# Designing a minibinder against a spider metalloendopeptidase

The target is a metalloendopeptidase from Araneidae.

Target sequence: MVQKWCLGVRGRIVVALAALELARNTCVRLVQRTNETDYVSLFRGDGCYSMVGRMGGEQKLSLASGGCDQVGIVIHEFMHALGFWHEQSRVDRDDYVTIRWGNIQRGTENNFQKYNTYIQQTLEEEYDYASLLHYSRRAFSRNSLPTVEPKNFVGNFIIGQRLALSPTDIRKINKLYNCTQYL

Starting binder: VRIYIDFGEDDDEFKRRLRKYISNDDDFNSILSLFRAQGLIDDDDDDDDDERRRRIRAALMSFFRRLFN

The predicted pose of the binder on its target:
Amino acid sequence: MVQKWCLGVRGRIVVALAALELARNTCVRLVQRTNETDYVSLFRGDGCYSMVGRMGGEQKLSLASGGCDQVGIVIHEFMHALGFWHEQSRVDRDDYVTIRWGNIQRGTENNFQKYNTYIQQTLEEEYDYASLLHYSRRAFSRNSLPTVEPKNFVGNFIIGQRLALSPTDIRKINKLYNCTQYL
Amino acid sequence: VRIYIDFGEDDDEFKRRLRKYISNDDDFNSILSLFRAQGLIDDDDDDDDDERRRRIRAALMSFFRRLFN
């Protein structure tokens, strides 16, 4: 009998595929815990989410049933665990997108705050509309109208993609973790 | 860098459930080989071969379509 919050066969396979994609492009390796004190505990929570950065000890990463079993979504959550915030939370985001505050679901506006920590850097990379960490046009919309509008024409077609690591995502991971063989 | 992962289910339980979906021994072993190559199952048979990982990924995508189509 499988407990409600276990990933099951589908979930573990999708995580293995995400691990392969990270291993192909970066020096990041997802490996099974044995007795390490710092680890990511995968479970079926309410939504797809992760803490940002290494927290020390057990840290949870949620992959809800029915919605989070996609390789790009799993990589997105592990990018959070690696220390990356959402792309539209960059201090310079207002040069690249317009936030439509009036269209955001009440009580969720803090999801559009800019974050600036000592470990969250642009890593000398330009704003990336194609990032796995970029919100879609209607993220947290109360009225089906856009909440994030790119100022670049191409951005309208690509923000919110969850298919693959972008070239910039790969470079940022490899810079942050000094994956010299992949730069 | 390594991210250590707890799936919340031990390897024997995962293997037992995987066997319920997969009767073909080659398919079953191919999926286990993916987990071994990534270090996602506790097994000394790991082989750090990029070519092997690429072949396993292709086989897994084919299997994934059959299992969850």

All structures here are computer models of binder and target together, and every binding outcome is a prediction drawn from them, not a measurement.

## The binder's strand and neighboring helices

Q: What happens on changing binder valine 1 to methionine and leucine 67 to isoleucine?

A: The candidate ranks about level with its parent, the starting design, which stays. Met1 keeps the backbone hydrogen bonds to target Cys27 and Arg29 and still rests against Val28 and Tyr177. Position 67, in the third helix, has no lasting contact either way.

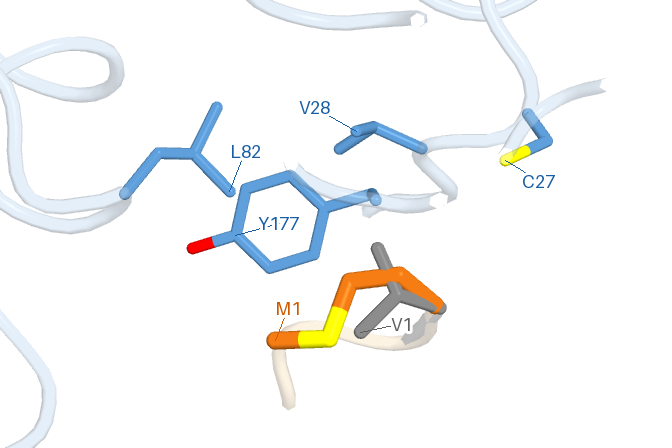
Valine 1 to methionine near target Cys27, Val28 and Tyr177, with the old side chain gray, the new one orange and target residues blue. Each close-up shows one of several predicted models, with close polar atoms joined by dashes; the text goes by what most predictions agree on, which may be fewer bonds.

Q: How about leucine 34 to serine with glutamine 38 to glutamate?

A: This candidate comes out behind in the prediction, with no reliable placement. In the parent's second helix, Leu34 lies against target Ala16 and Leu20, and Gln38 against Leu20. A small polar group and a charge probably suit that nonpolar patch poorly.

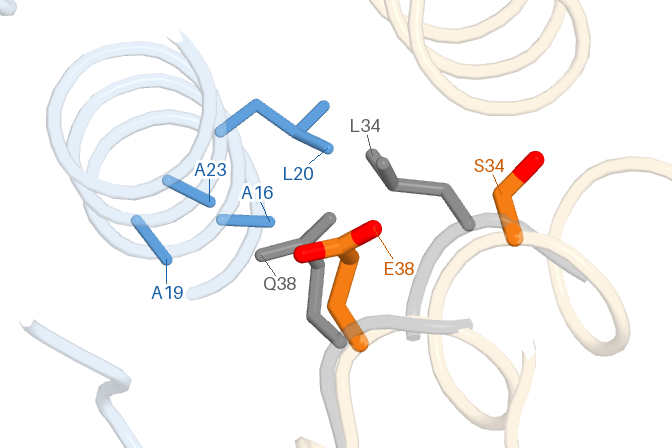
Leucine 34 to serine and glutamine 38 to glutamate near target Ala16 and Leu20.

Q: What follows from isoleucine 5 to leucine and aspartate 11 to leucine?

A: The pair is expected to enhance affinity, and this candidate becomes the parent. Leu5, in the binder's strand, keeps its backbone bonds and its contacts with target Leu30, Leu42 and Phe78, and adds Val40. Leu11, in the first helix, gives up a salt bridge to target Arg12 and a hydrogen bond to Gln32.

The binder also shifts: its Ser30 now hydrogen-bonds to target Arg10, and its Leu34 moves to target Val14. Better filling of the hydrophobic pocket may help, but neither mutation is tested alone.

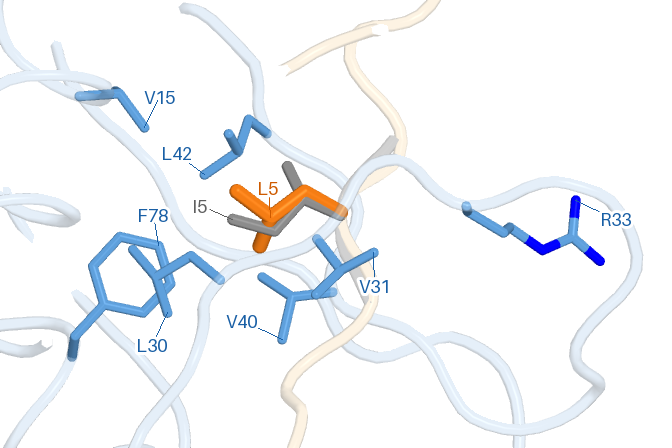
Isoleucine 5 to leucine among target Leu30, Val40, Leu42 and Phe78.

Q: How does isoleucine 3 to methionine fare alongside serine 30 to aspartate?

A: The result is a poorer predicted binder. Met3 retains contact with target Leu30, Val40, Phe78 and Leu82 and reaches Ala81, but Asp30 loses the bond to target Arg10. The binder moves, loosening its second helix from target Ile13, Val14 and Leu17.

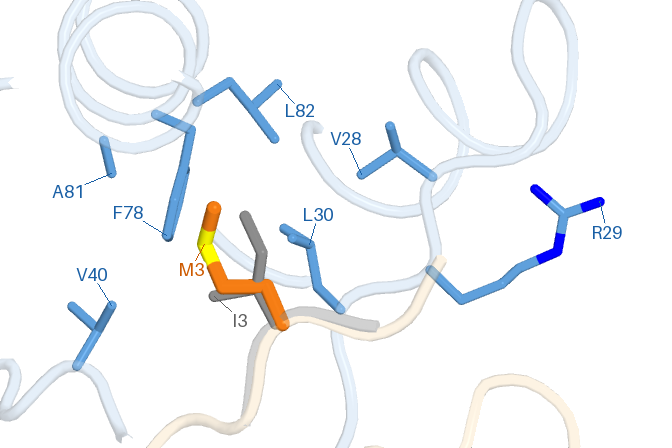
Isoleucine 3 to methionine among target Leu30, Phe78, Ala81 and Leu82.

Q: And valine 1 to methionine with serine 30 to aspartate?

A: It ranks worse, and the model cannot settle on a placement. Met1 was tolerated earlier, while Asp30 appears in both this setback and the previous one. Suspicion therefore falls on replacing Ser30, the partner of target Arg10.

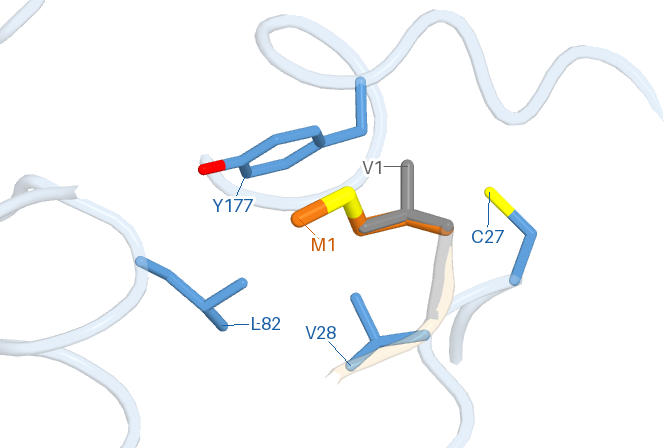
Valine 1 to methionine beside target Val28, Leu82 and Tyr177.

## Loops, helices and strand

Q: What comes of glutamate 9 to tyrosine and leucine 67 to tyrosine?

A: Affinity is expected to fall, and the binding geometry is uncertain. The parent's loop residue Glu9 forms a salt bridge with target Arg12, and its Leu67 now touches target Ala16. Tyrosine removes the charge at one site and may crowd the other.

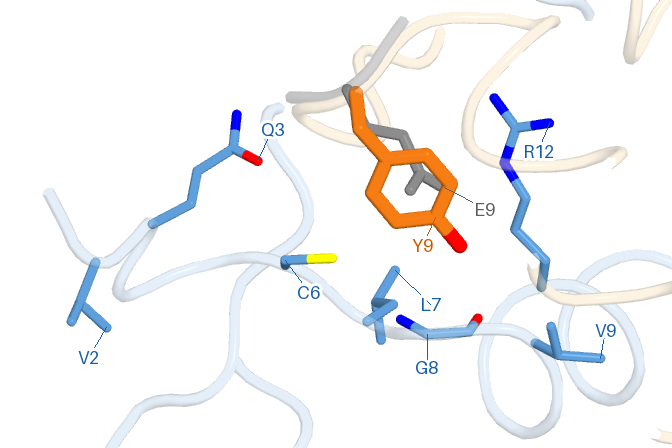
Glutamate 9 to tyrosine near target Cys6, Leu7 and Arg12.

Q: Where do arginine 17 to alanine and leucine 60 to methionine leave the design?

A: Far behind in the prediction, without a dependable complex. In the parent, Arg17 of the first helix leans on target Val2, and Leu60 of the third only grazes target Ile13. These modest contacts do not explain so large a drop.

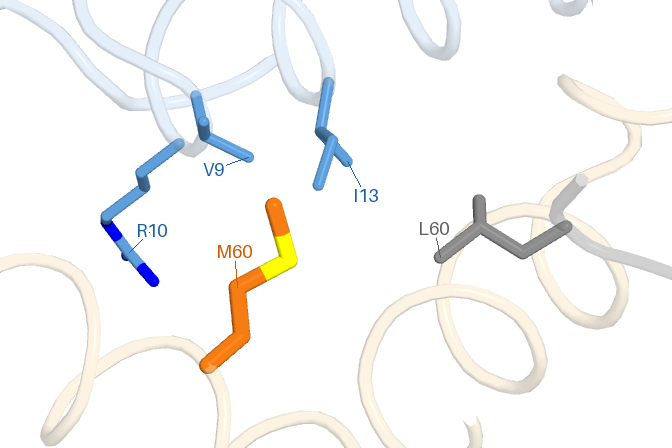
Leucine 60 to methionine, overlaid on the parent's pose, near target Val9, Arg10 and Ile13.

Q: What about valine 1 to serine with leucine 5 to aspartate?

A: This candidate ranks much worse and finds no clear placement. Binder Val1 sat against target Tyr177, and Leu5 among target Leu30, Val40, Leu42 and Phe78. Burying a carboxylate in that oily pocket is probably costly, though Ser1 may contribute.

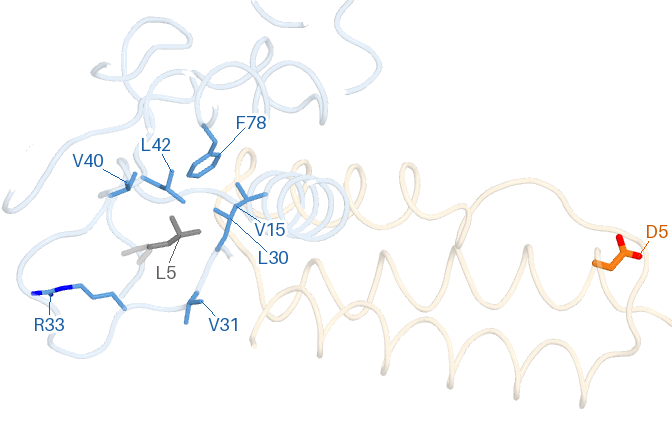
Leucine 5 to aspartate, overlaid on the parent's pose, among target Leu30, Val40, Leu42 and Phe78.

Q: What do aspartate 6 to lysine and glutamate 9 to glycine do?

A: They are expected to reduce affinity sharply, and the modelled arrangement is unreliable. Binder Asp6 ends the strand, touching target Tyr39 and pairing with the backbone of Val40 and Leu42. The mutations remove Glu9's salt bridge and make the region more positive and flexible, which may be unfavorable near target Arg12.

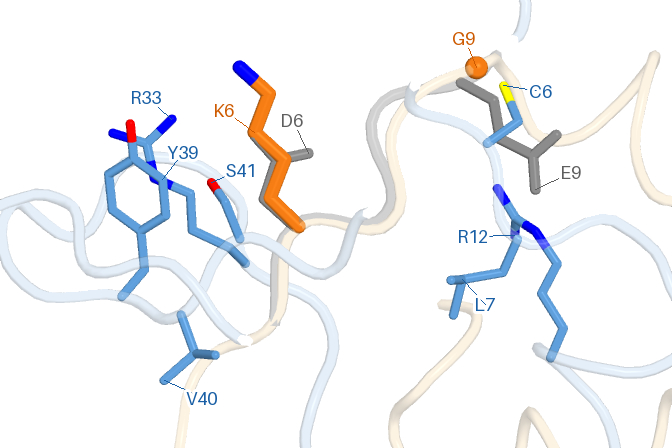
Aspartate 6 to lysine and glutamate 9 to glycine near target Arg12, Tyr39 and Val40.

Q: How do leucine 34 to tyrosine and phenylalanine 68 to tyrosine compare with the parent?

A: They give a much poorer predicted binder whose position is unresolved. Binder Leu34 touched target Val14, and Phe68, in the tail, touched target Gln32. Extra bulk or a hydroxyl may fit badly at either site.

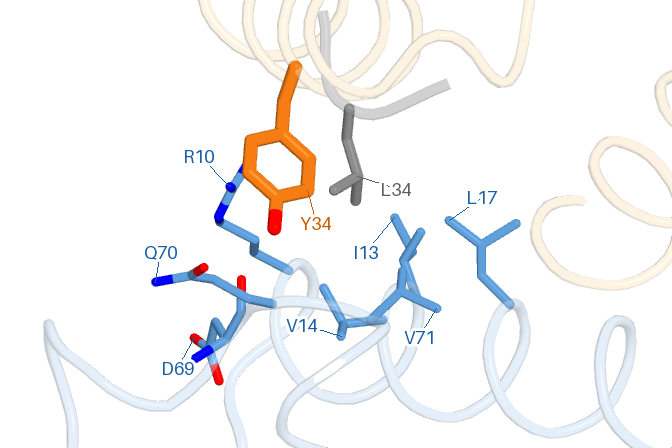
Leucine 34 to tyrosine, overlaid on the parent's pose, near target Arg10, Val14 and Leu17.

## The second helix

Q: What is the effect of aspartate 27 to lysine and glutamine 38 to arginine?

A: This candidate comes out ahead in the prediction and becomes the parent. Arg38 keeps the contact with target Val71, adding a salt bridge to Glu21 and a hydrogen bond to the Leu163 backbone. Elsewhere, binder Arg17 gains target Val9 while Leu34 leaves target Val14.

Position 27 has no regular partner before or after. The long, positive Arg38 is thus the likelier cause, although it is not isolated.

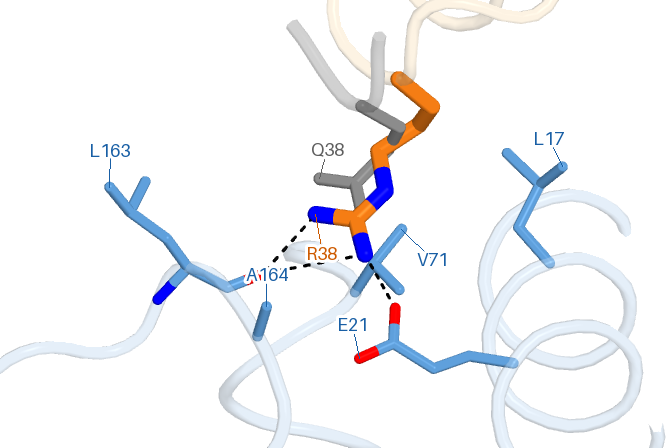
Glutamine 38 to arginine near target Glu21, Val71 and Leu163.

## The strand, its adjoining loop and the first helix

Q: What happens with tyrosine 4 to lysine and leucine 5 to histidine?

A: The candidate falls far behind in the prediction, with no trustworthy placement. Binder Tyr4 lay across target Val31, Arg33, Glu36 and Tyr39, a broad surface that lysine would cover less well. Polar histidine, like aspartate, probably mismatches the pocket around Leu5.

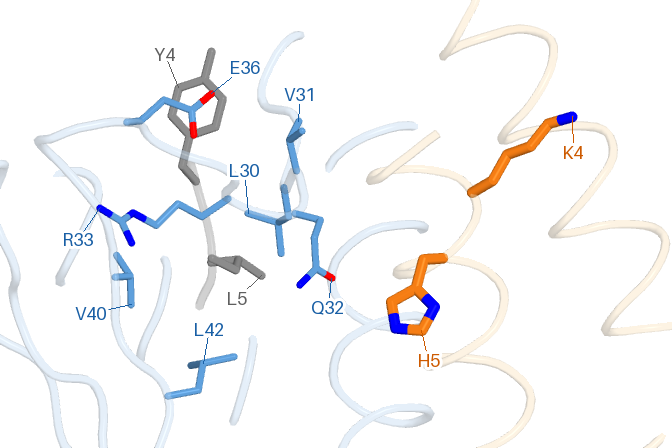
Tyrosine 4 to lysine and leucine 5 to histidine, overlaid on the parent's pose, near target Leu30, Val31, Glu36 and Leu42.

Q: And glutamate 9 to aspartate with phenylalanine 14 to proline?

A: It ranks worse. Asp9 preserves the salt bridge to target Arg12 and adds contact with Cys6. Pro14, however, loses the ring's contacts with target Val9 and Arg12, and binder Arg17 also slips off Val9. Proline disrupts helices, making it the more plausible cause.

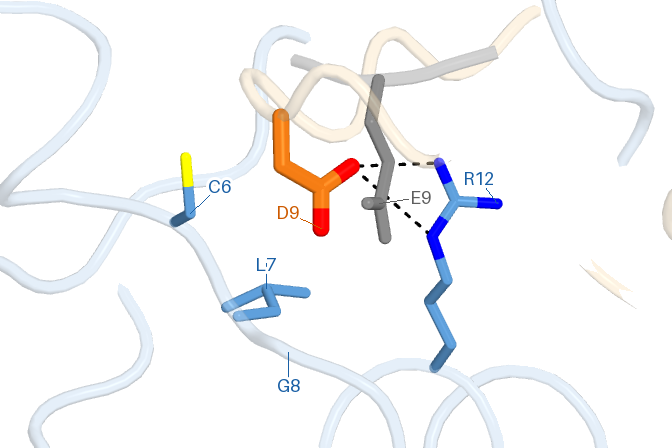
Glutamate 9 to aspartate near target Cys6 and Arg12.

Q: How do valine 1 to methionine and phenylalanine 7 to glutamine perform?

A: A large loss of affinity is predicted. Met1 reproduces valine's contacts, which points to position 7. Binder Phe7 nestled among target Leu7, Arg12, Val15, Gln32 and Leu42. Glutamine hydrogen-bonds to Arg12 but abandons Leu7, Val15 and Gln32, and binder Leu5 loses target Leu42. The new bond apparently cannot replace the ring.

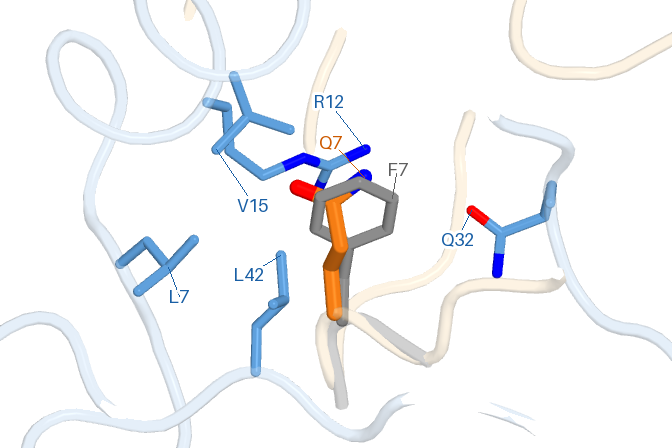
Phenylalanine 7 to glutamine among target Leu7, Arg12, Val15 and Leu42.

Q: What about isoleucine 3 to valine and phenylalanine 7 to proline?

A: This is a far poorer predicted binder. The shorter Val3 still touches target Leu30 but no longer reaches Val40, Phe78 or Leu82. Pro7 keeps only target Gln32, and binder Asp6 loses its backbone bond to target Leu42. Both pockets seem underfilled, and the strand pairing frays.

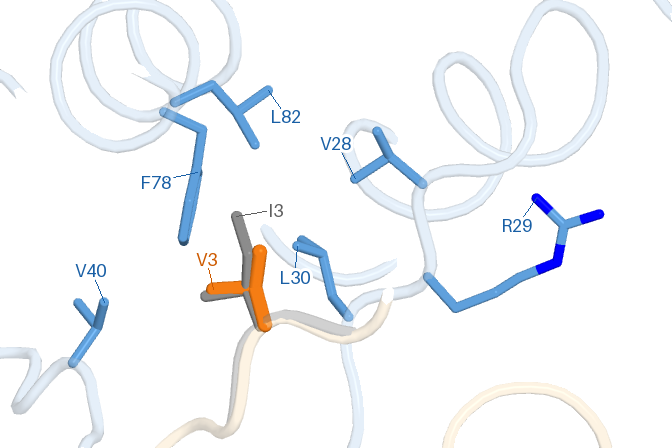
Isoleucine 3 to valine near target Leu30, Val40, Phe78 and Leu82.

Q: What results from phenylalanine 14 to glutamate and arginine 17 to leucine?

A: The candidate ranks much worse. Glu14 gains a salt bridge with target Arg12 but lets go of Val9, which Leu17 only brushes. Covering target Val9 appears to matter more than adding a charge pair.

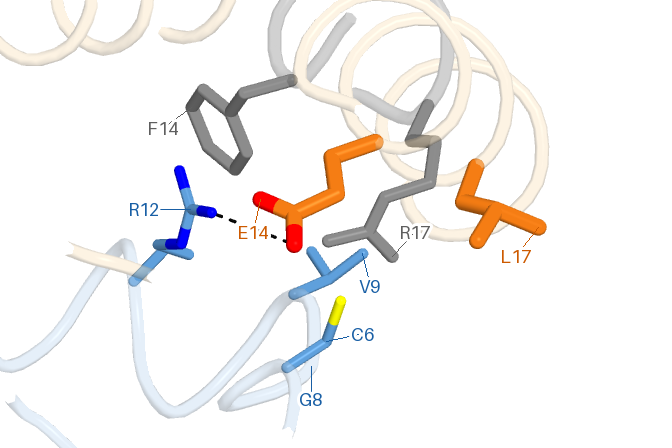
Phenylalanine 14 to glutamate and arginine 17 to leucine near target Val9 and Arg12.

## The third helix and the loops

Q: What follows from phenylalanine 64 to methionine and leucine 67 to isoleucine?

A: The pair is expected to enhance affinity greatly and is carried into a new parent. Met64 keeps target Ile13 and Ala16 and adds Arg12, while Ile67 keeps Ala16 and Ala19 and adds Leu20. Binder Phe68 gains target Val31, and Glu9 trades its salt bridge to target Arg12 for a backbone hydrogen bond.

Flexible methionine and branched isoleucine may fit this helix face more snugly. Ile67 brought no evident gain earlier, but it then lay away from the target, so the credit cannot be divided.

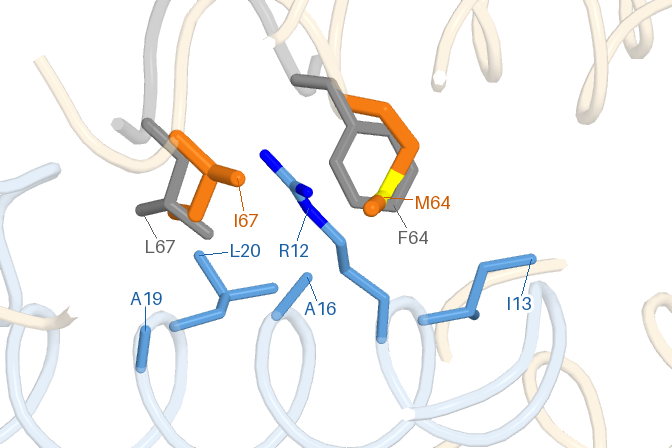
Phenylalanine 64 to methionine and leucine 67 to isoleucine along target Arg12, Ile13, Ala16, Ala19 and Leu20.

Q: What do phenylalanine 7 to glutamate and phenylalanine 68 to glycine do?

A: They put the candidate far behind in the prediction. Glu7 forms a salt bridge with target Arg12 but loses Leu7, Val15 and Gln32. Binder Phe68 had settled among target Val15, Ala16, Ala19, Leu30 and Val31, with a backbone bond to Gln32; glycine merely skims Gln32. Removing both rings probably leaves hydrophobic hollows unfilled.

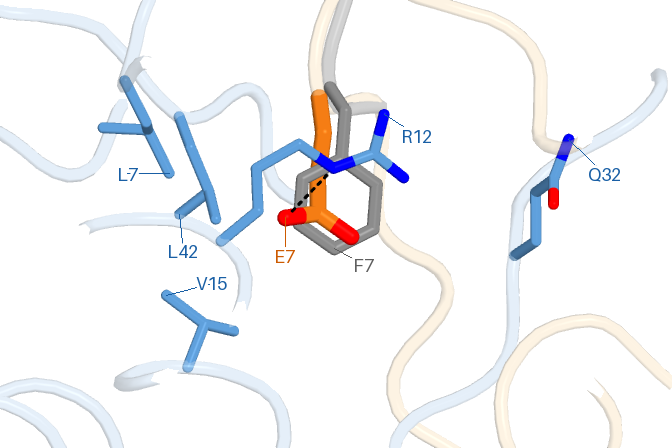
Phenylalanine 7 to glutamate among target Leu7, Arg12, Val15 and Leu42.

## The whole interface

The best design carries Leu5, Leu11, Lys27, Arg38, Met64 and Ile67. It ranks far better than the start, and its interface is modelled with confidence.

Final binder: VRIYLDFGEDLDEFKRRLRKYISNDDKFNSILSLFRARGLIDDDDDDDDDERRRRIRAALMSFMRRIFN

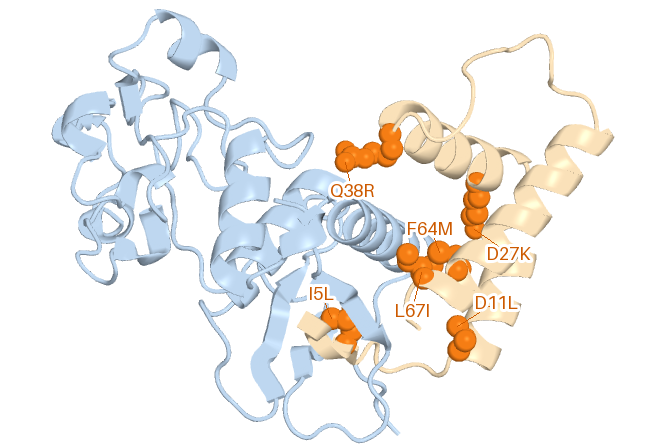
The final complex, with the target pale blue, the binder pale orange and side chains that differ from the start as orange spheres.

The predictions favor a binder strand, residues 1 to 6, that pairs with the target's backbone on both sides. It needs sizable aliphatic side chains at positions 3 and 5 facing target Leu30, Val40 and Phe78, with Tyr4 on the opposite face. Position 1 tolerates valine or methionine.

Around the target helix spanning Val9 to Leu20, they favor binder phenylalanines at 7, 14 and 68, Arg17 over target Val9, and nonpolar Leu34, Met64 and Ile67. Binder Arg38 supplies a positive partner for target Glu21.

Although every mutation was tested in a pair, the predictions argue against polar residues at binder position 5, shortening Ile3, aspartate at 30, proline at 7 or 14, and tyrosine at 34, 67 or 68. Above all, they disfavor trading an aromatic ring for a hydrogen bond or salt bridge to target Arg12.